Client: Which surface of the target does the binder cover?

Consultant: A patch of loops, a strand and a short helix on a DUF1540 domain-containing protein from Bacillota. The 74-residue minibinder lies across it with its first and third helices.

Client: Here is the target: MSKINCSVDNCSHNNKGICYANRIDIQGNKATSIEHTACASFLDNSVYSTLTNNTNDNGACSCLCCKVRTCNYNENNLCTLESIKVSPDNKKPNIYSETSCSSFEYK

And the starting binder: SKKAFKAKIKKVQKYVAKQAKEIAKKSGKNLDDELEKQMAKIQDKLSKAKSYKELAEHATNLILEQFDIVDKKQ

A model of the two together, with the target as the first chain:
């Protein structure tokens, strides 16, 4: 499905800008701006420290569920973009709501 | 070491509990009973993790479950 590029450097799933989670969910059903979206799969690396969440045995994450129905690219919880970018809302997010899908476009 | 791993479990339990509470709070719904059940599940399931990988998998799944709990509440 969509390729996931991620600039949230302190997420345990992030390895050199690529997400290795088994699946990510983008939350923000009524979002009207990028900041209203969030990556629900965010894991703060400072808590998990030495964990690299390479739970996806087949490499980079390719499983995306998008709950942001207000996004121009959302069709039935699937993203129509070939790739998306997940970005931090601030320089060091501590919780999922401080991350965003920066590919979001309001309908 | 096993001692370091058990200490990590406690840190992750605290972190996941904090996230579940925030998800419930942001929903604006009365989820006191559901959250209490989820807190117990977080404690139990994370304490049974046998590796750092398993701990991360359980933590991710428990957080995603909290979003599902919020969505199901009427």
């Amino acid at each position: 499905m969509s390729k996931i590029n991620c600039s949230v450097d302190n997420c345990s799933h992030n390895n050199k800008g690529i997400c290795y989670a088994n699946r990510i969910d983008i939350q923000g059903n009524k979002a009207t701006s990028i900041e209203h979206t969030a990556c629900a799969s965010f894991l703060d690396n400072s808590v998990y420290s030495t964990l690299t969440n390479n739970t996806n045995d087949n490499g980079a994450c390719s499983c995306l569920c998008c709950k942001v129905r207000t996004c121009n690219y959302n069709e039935n919880n699937l993203c129509t973009l070939e790739s998306i970018k997940v970005s931090p809302d601030n320089k060091k997010p501590n919780i999922y709501s401080e991350t965003s899908c920066s590919s979001f476009e309001y309908k | 070491s096993k001692k370091a791993f058990k200490a990590k479990i406690k840190k992750v339990q605290k972190y996941v509990a904090k996230q579940a509470k925030e998800i419930a709070k942001k929903s604006g719904k009365n989820l006191d009973d559901e959250l209490e059940k989820q807190m117990a599940k977080i404690q139990d399931k994370l304490s049974k993790a046998k590796s750092y990988k398993e701990l991360a998998e359980h933590a991710t799944n428990l957080i995603l479950e909290q979003f599902d709990i919020v969505d199901k509440k009427q």

How do they meet?

Consultant: Binder helix 1 runs from target V47 and Y48 to the loop bearing I95, Y96 and S97. Helix 3 reaches target residues including D25, Q27, A40 and Y48. All structures and binding effects here are computed predictions, not measurements.

Client: Take Q19→I + F67→Y. Binder Q19, in helix 1, rests on target I95, and F67, in helix 3, on target Q27, A40 and Y96. Does the pair strengthen or weaken the complex?

Consultant: It is predicted to weaken it. No reliable bound structure emerges, so contacts cannot explain the loss, and neither substitution can be singled out.

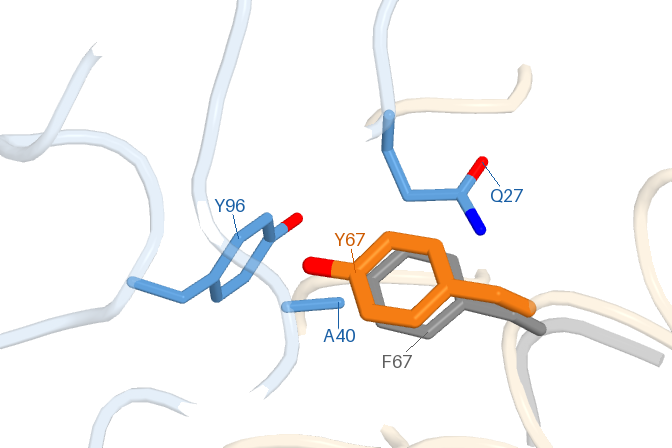
F67→Y beside target Q27, A40 and Y96, with the old side chain gray, the new one orange and target residues blue. Each close-up shows one of several predicted models, with close polar atoms joined by dashes; some don't hold up in repeat predictions, and the text doesn't count them.

Client: Does binding survive Q19→N + I63→R intact? Q19 lies against target I95, while I63, in helix 3, only grazes target A40 and L43.

Consultant: Yes, and predicted binding improves. N19 keeps the I95 contact, and R63 hydrogen-bonds to the backbone of target A40 and F42. Arginine's long, donor-rich side chain plausibly suits exposed loop carbonyls, though either substitution could contribute. Both carry forward.

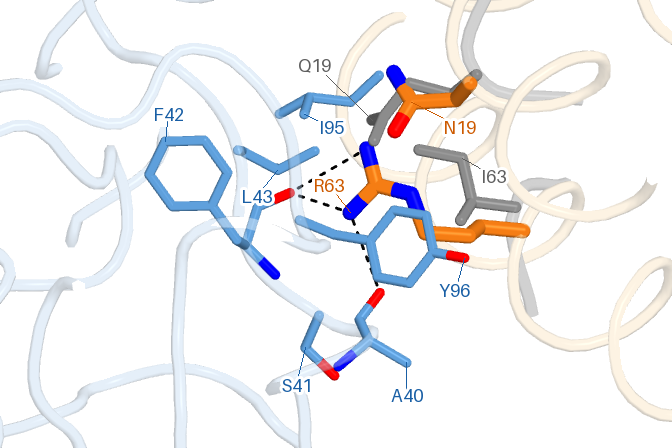
I63→R and Q19→N with target A40, F42, I95 and Y96.

Client: Rate V12→L + V16→I + K18→T + E22→M, all in helix 1: helps, hurts, or neutral? V12 touches target Y48 and V16 brushes it. K18 meets target I95, and E22 lies along I95 to S97, hydrogen-bonding to S97.

Consultant: It hurts badly in the prediction. The binder has no dependable placement, leaving the cause unresolved.

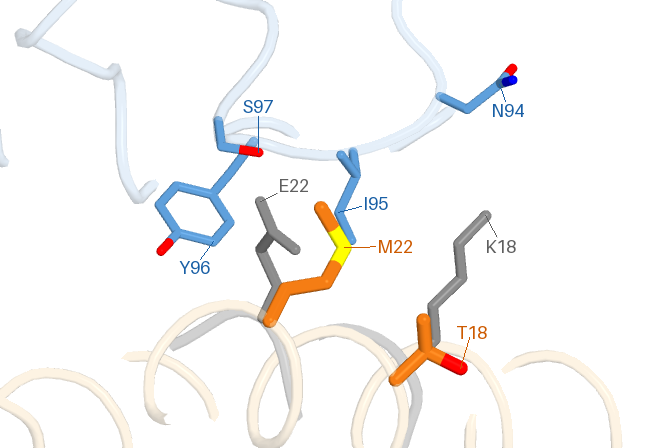
E22→M and K18→T, laid onto the earlier design's pose, beside target N94 to S97.

Client: Does E22→M alone, replacing that partner of target S97, strengthen or weaken the complex?

Consultant: It weakens the modelled complex. Methionine retains target I95 but loses Y96 and S97, and binder K18 also leaves I95. The position seems to need a polar tip that accepts a hydrogen bond from serine.

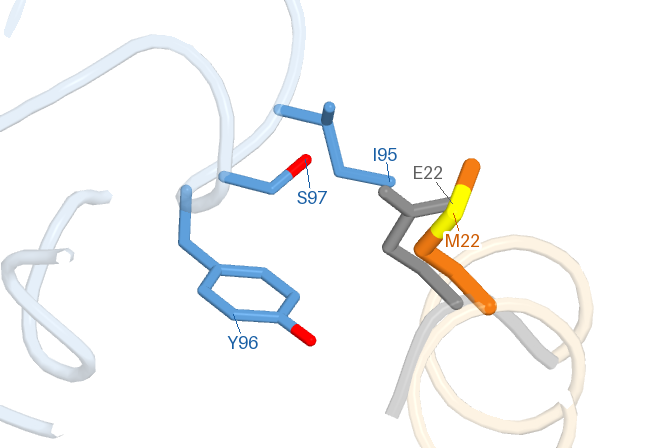
E22→M beside target I95, Y96 and S97.

Client: Binder Y15, in helix 1, sits against target D44, V47 and Y48 and hydrogen-bonds to the N94 backbone. Does binding survive Y15→W intact?

Consultant: No, it is expected to weaken, and the bound arrangement is uncertain. Tryptophan may be too bulky for this spot.

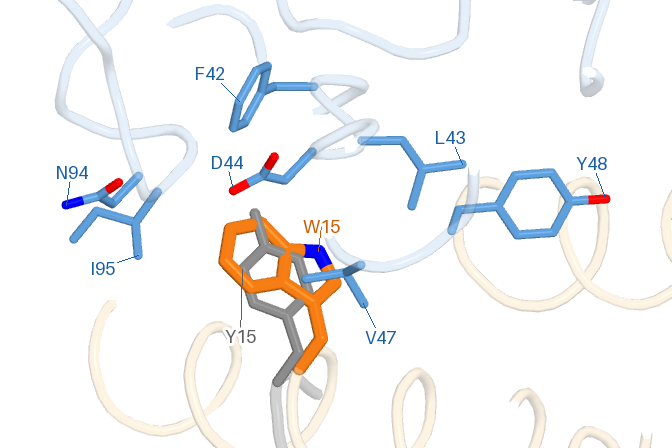
Y15→W among target D44, V47, Y48 and N94.

Client: How do you rate L64→Q + F67→S? In helix 3, L64 covers target D25, and F67 covers target Q27, A40 and Y96.

Consultant: It hurts predicted binding. There is no trustworthy structure to inspect, but two polar replacements probably remove useful nonpolar surface.

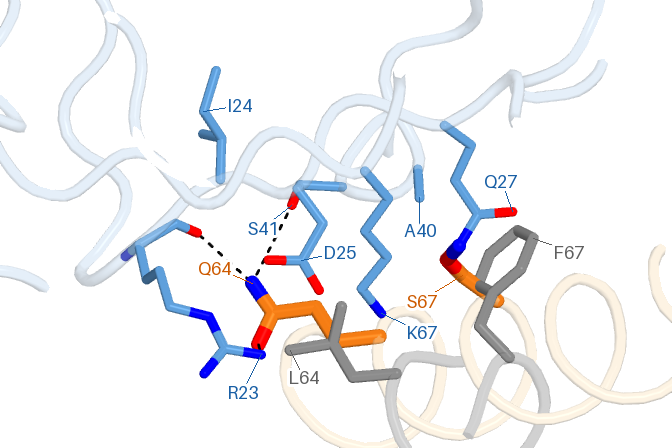
F67→S and L64→Q near target D25, Q27 and A40.

Client: Does Y15→N strengthen or weaken the complex? It removes the ring lying against target D44, V47 and Y48.

Consultant: It greatly strengthens the predicted complex. N15 still touches target V47 and Y48 and now hydrogen-bonds to Y48. Binder K8 and N19 gain bonds to the backbone of target S46 and Y96, respectively, and binder V12 reaches V47. A small polar residue apparently lets the whole helix settle better. It joins Q19→N + I63→R in the best design so far.

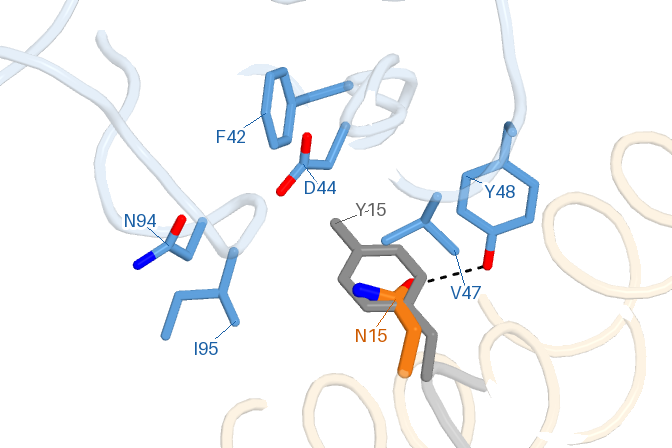
Y15→N among target D44, V47, Y48 and N94.

Client: Does binding survive K8→Q + N19→E + T60→N + R63→I? K8, N19 and R63 all bond to target backbone, whereas T60, in helix 3, skims target L43.

Consultant: No, computed binding falls sharply. Q8 finds the backbone of target V47, but the bonds to S46, Y96, A40 and F42 disappear, and N60 adds little. Those combined losses probably account for it.

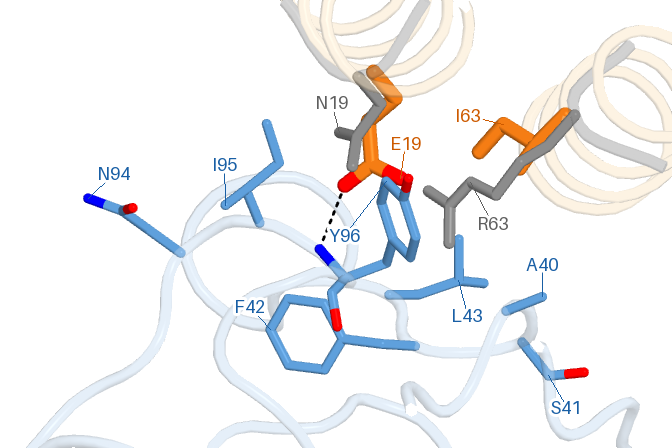
N19→E and R63→I with target A40, F42, I95 and Y96.

Client: Rate N15→I + I23→A. N15 hydrogen-bonds to target Y48, and I23, further along helix 1, leans on target Y96.

Consultant: It is predicted to hurt severely, with no clear binding geometry. Isoleucine's side chain cannot hydrogen-bond and alanine offers little packing surface, so either could be responsible.

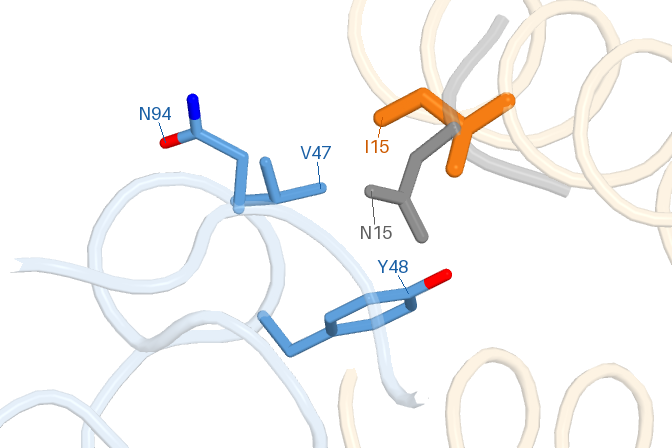
N15→I beside target V47, Y48 and N94.

Client: Consider N19→E + K26→T + K53→N + T60→I. N19 bonds to the target's Y96 backbone. The others make glancing contacts: K26 with target Y96 and S97, K53 with L51 and N54, T60 with L43. Stronger or weaker?

Consultant: Weaker, as modelled. N53 now meets target N54, and I60 meets S41 and L43. That extra packing seems not to repay the lost Y96 backbone bond and binder N15's lost packing against V47 and Y48.

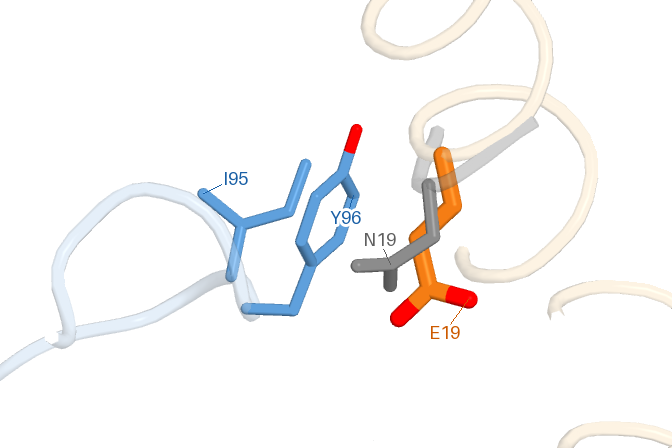
N19→E beside target I95 and Y96.

Client: Does binding survive N19→E by itself, changing only that partner of target I95 and Y96?

Consultant: No, predicted binding is much weaker. E19 touches both residues but loses the backbone bond, while binder N15 and E22 lose packing. Glutamate is longer, charged and lacks asparagine's side-chain donor, any of which could spoil the fit.

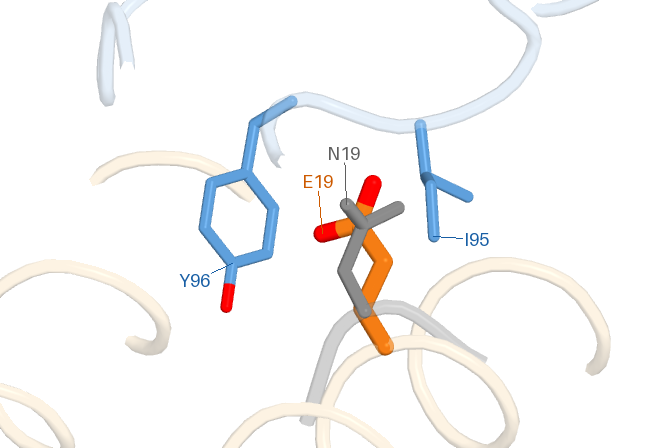
N19→E as a single substitution, with target I95 and Y96.

Client: Rate N19→W + D68→W. Besides N19's bond to target Y96, this involves D68, in helix 3, which forms a salt bridge with target K67.

Consultant: It hurts greatly in the model. W19 spreads over target L43, I95 and Y96 without the bond, and W68 finds no lasting partner. The binder shifts and sheds other helix 1 contacts, perhaps to accommodate the bulk.

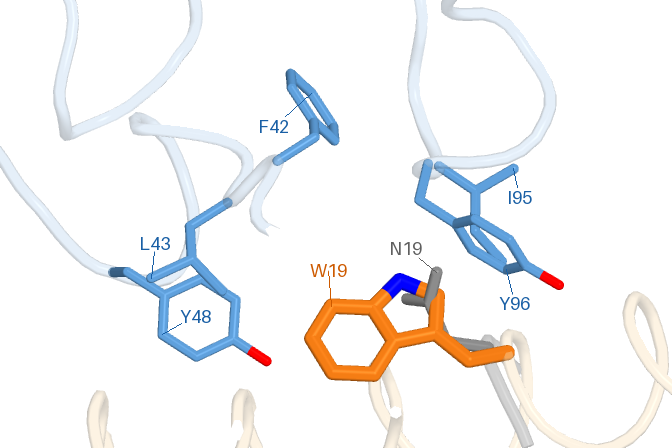
N19→W among target L43, Y48, I95 and Y96.

Client: Does E22→N + R63→M + D71→L + Q74→T strengthen or weaken the complex? E22 bonds to target S97, R63 to the A40 and F42 backbone, and the terminal Q74 to target N29. D71 grazes target Q27 and K67.

Consultant: It weakens the computed complex considerably. All those bonds vanish, as does binder N19's. N22 keeps only target I95, and M63 and L71 hardly engage. Methionine presumably offers reach without the donors this loop needs, though its share is not isolated.

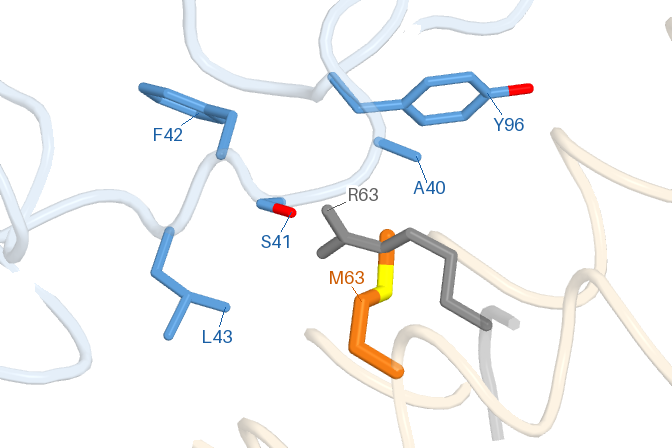
R63→M near target A40, F42 and Y96.

Client: Does binding survive K53→R + F67→Y intact? K53 brushes target L51 and N54, and F67 sits on target Q27, A40 and Y96.

Consultant: No, it is predicted to weaken a great deal. Yet R53 bonds to the target's N54 backbone, and Y67 bonds to Y96 while leaving A40. The contacts don't explain so large a drop, and added hydrogen bonds evidently guarantee nothing.

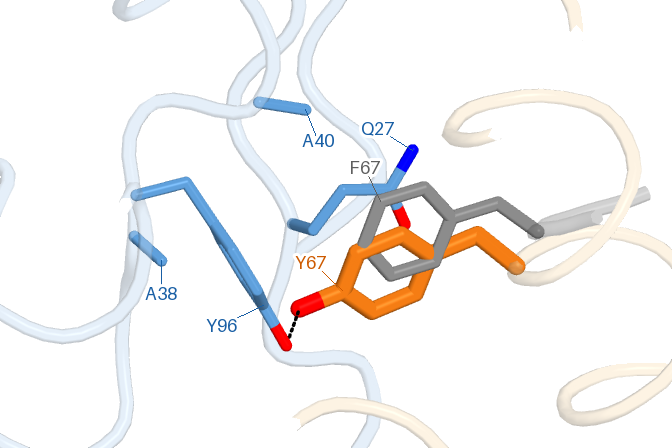
F67→Y with target Q27, A38, A40 and Y96.

Client: Rate A56→I + A59→M, in helix 3. A56 lightly touches target L43, Y48 and L51, and A59 rests on Y48.

Consultant: It hurts predicted binding heavily. I56 reaches target H13, L51 and T55, and M59 covers L43 and Y48, but the binder moves and N15 loses its bond to Y48. The larger side chains probably wedge it out of place.

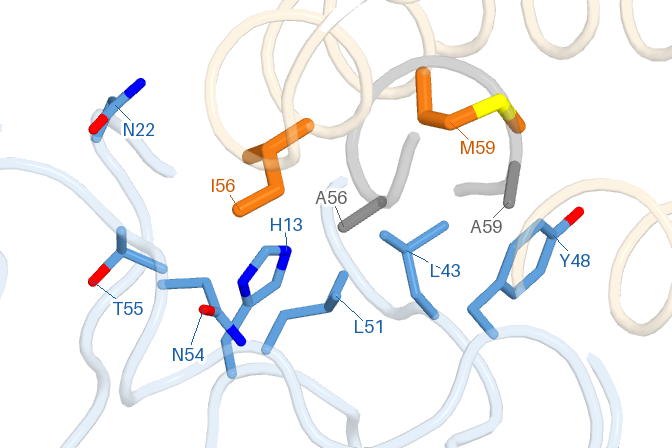
A56→I and A59→M near target H13, L43, Y48 and L51, with the old binder laid onto the new pose.

Client: Binder I23 leans on target Y96. Does I23→E strengthen or weaken the complex?

Consultant: It weakens it sharply, by prediction. E23 hydrogen-bonds to target Y96 and S97, but the binder shifts, losing contacts at K8, V12 and N15. Satisfying a charge at this formerly nonpolar contact seems to cost the helix its hold further along.

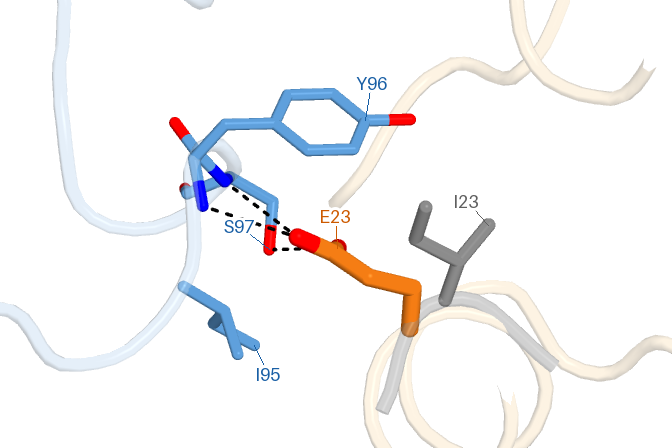
I23→E beside target I95, Y96 and S97, with the old binder laid onto the new pose.

Client: Does binding survive K11→E + F67→L? K11, in helix 1, touches target V47 and bonds to the S46 backbone. F67 covers target Q27, A40 and Y96.

Consultant: Yes, expected binding is about the same. E11 keeps V47, and L67 keeps Q27 and Y96, suggesting that an aromatic ring is dispensable there. The pair is not carried forward.

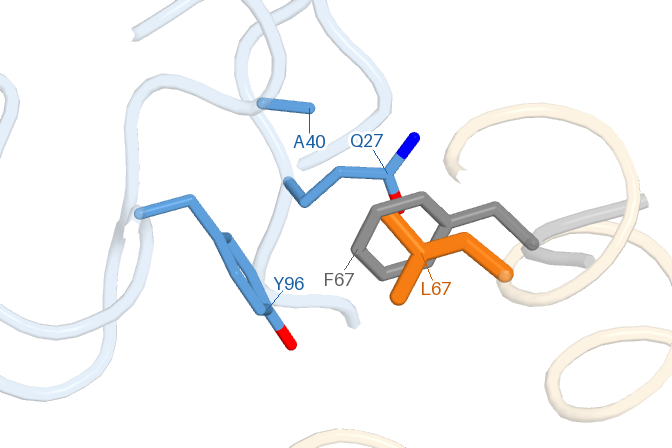
F67→L beside target Q27, A40 and Y96.

Client: Rate N15→H + K26→E + Y52→E + H58→L. N15 bonds to target Y48, and K26 skims Y96 and S97. In helix 3, Y52 rests on target S49, while H58 has no regular partner.

Consultant: It hurts, as computed. H15 keeps the Y48 bond and adds one to the target's N94 backbone, and E52 and binder K8 bond to S49. However, K8 loses target S46 and binder V12 loses V47. Histidine may seat the helix less well, but the cause is not isolated.

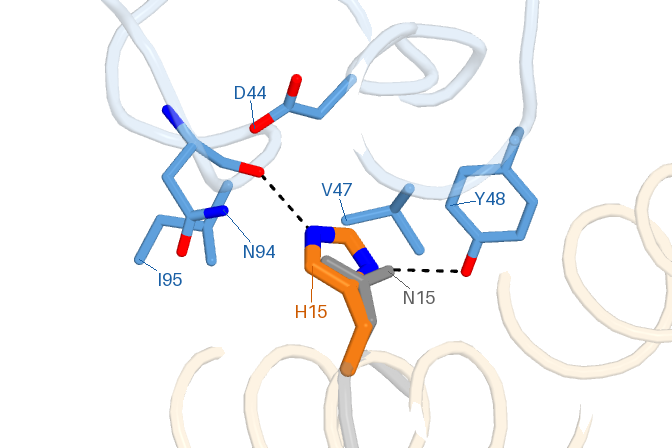
N15→H among target D44, V47, Y48 and N94.

Client: Does A40→P + Y52→E + L62→A + L64→Y strengthen or weaken the complex? The binder's own A40, in helix 2, and L62, in helix 3, make no consistent target contact. Y52 touches target S49, and L64 touches D25.

Consultant: It strengthens the predicted complex, and all four are kept. Y64 covers target D25 and A40 and hydrogen-bonds to S41, while E52 and binder K8 bond to S49. Tyrosine's ring and hydroxyl plausibly suit this partly polar patch, but no single substitution can take the credit.

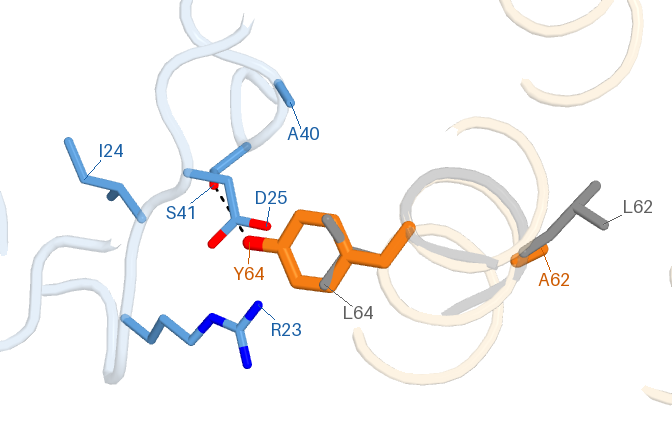
L64→Y and L62→A with target D25, A40 and S41.

Client: Which design is best overall?

Consultant: That one, predicted to bind far better than the start. It carries Y15→N + Q19→N + A40→P + Y52→E + L62→A + I63→R + L64→Y.

Its sequence is: SKKAFKAKIKKVQKNVAKNAKEIAKKSGKNLDDELEKQMPKIQDKLSKAKSEKELAEHATNARYEQFDIVDKKQ

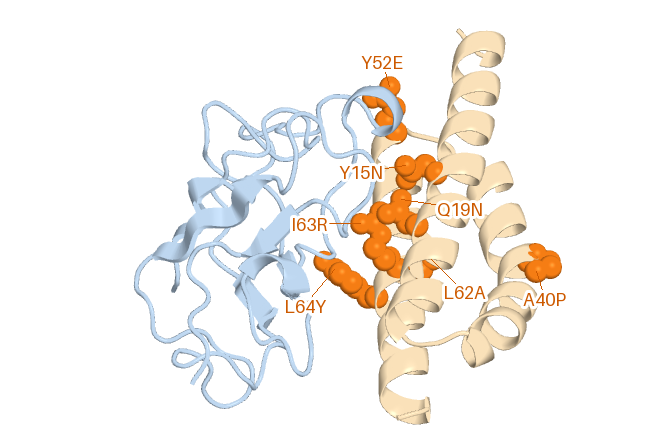
The whole final complex, with the target pale blue, the binder pale orange and side chains that differ from the start as orange spheres.

Client: So what does this target want from a binder?

Consultant: On helix 1, the predictions favor compact amides: N15 against target Y48, and N19 at the Y96 backbone. They also favor E22 as a hydrogen-bond acceptor for target S97, and nonpolar I23 against Y96. Single substitutions support all four.

On helix 3, the evidence comes from combinations. It favors a long donor, R63, for the backbone of target A40 and F42, tyrosine at 64 near target D25 and S41, phenylalanine or leucine at 67, and small residues at 56 and 59.

The predictions argue against bulk at binder positions 15 and 19, glutamate at 19 or 23, and new contacts that come at the price of unseating helix 1.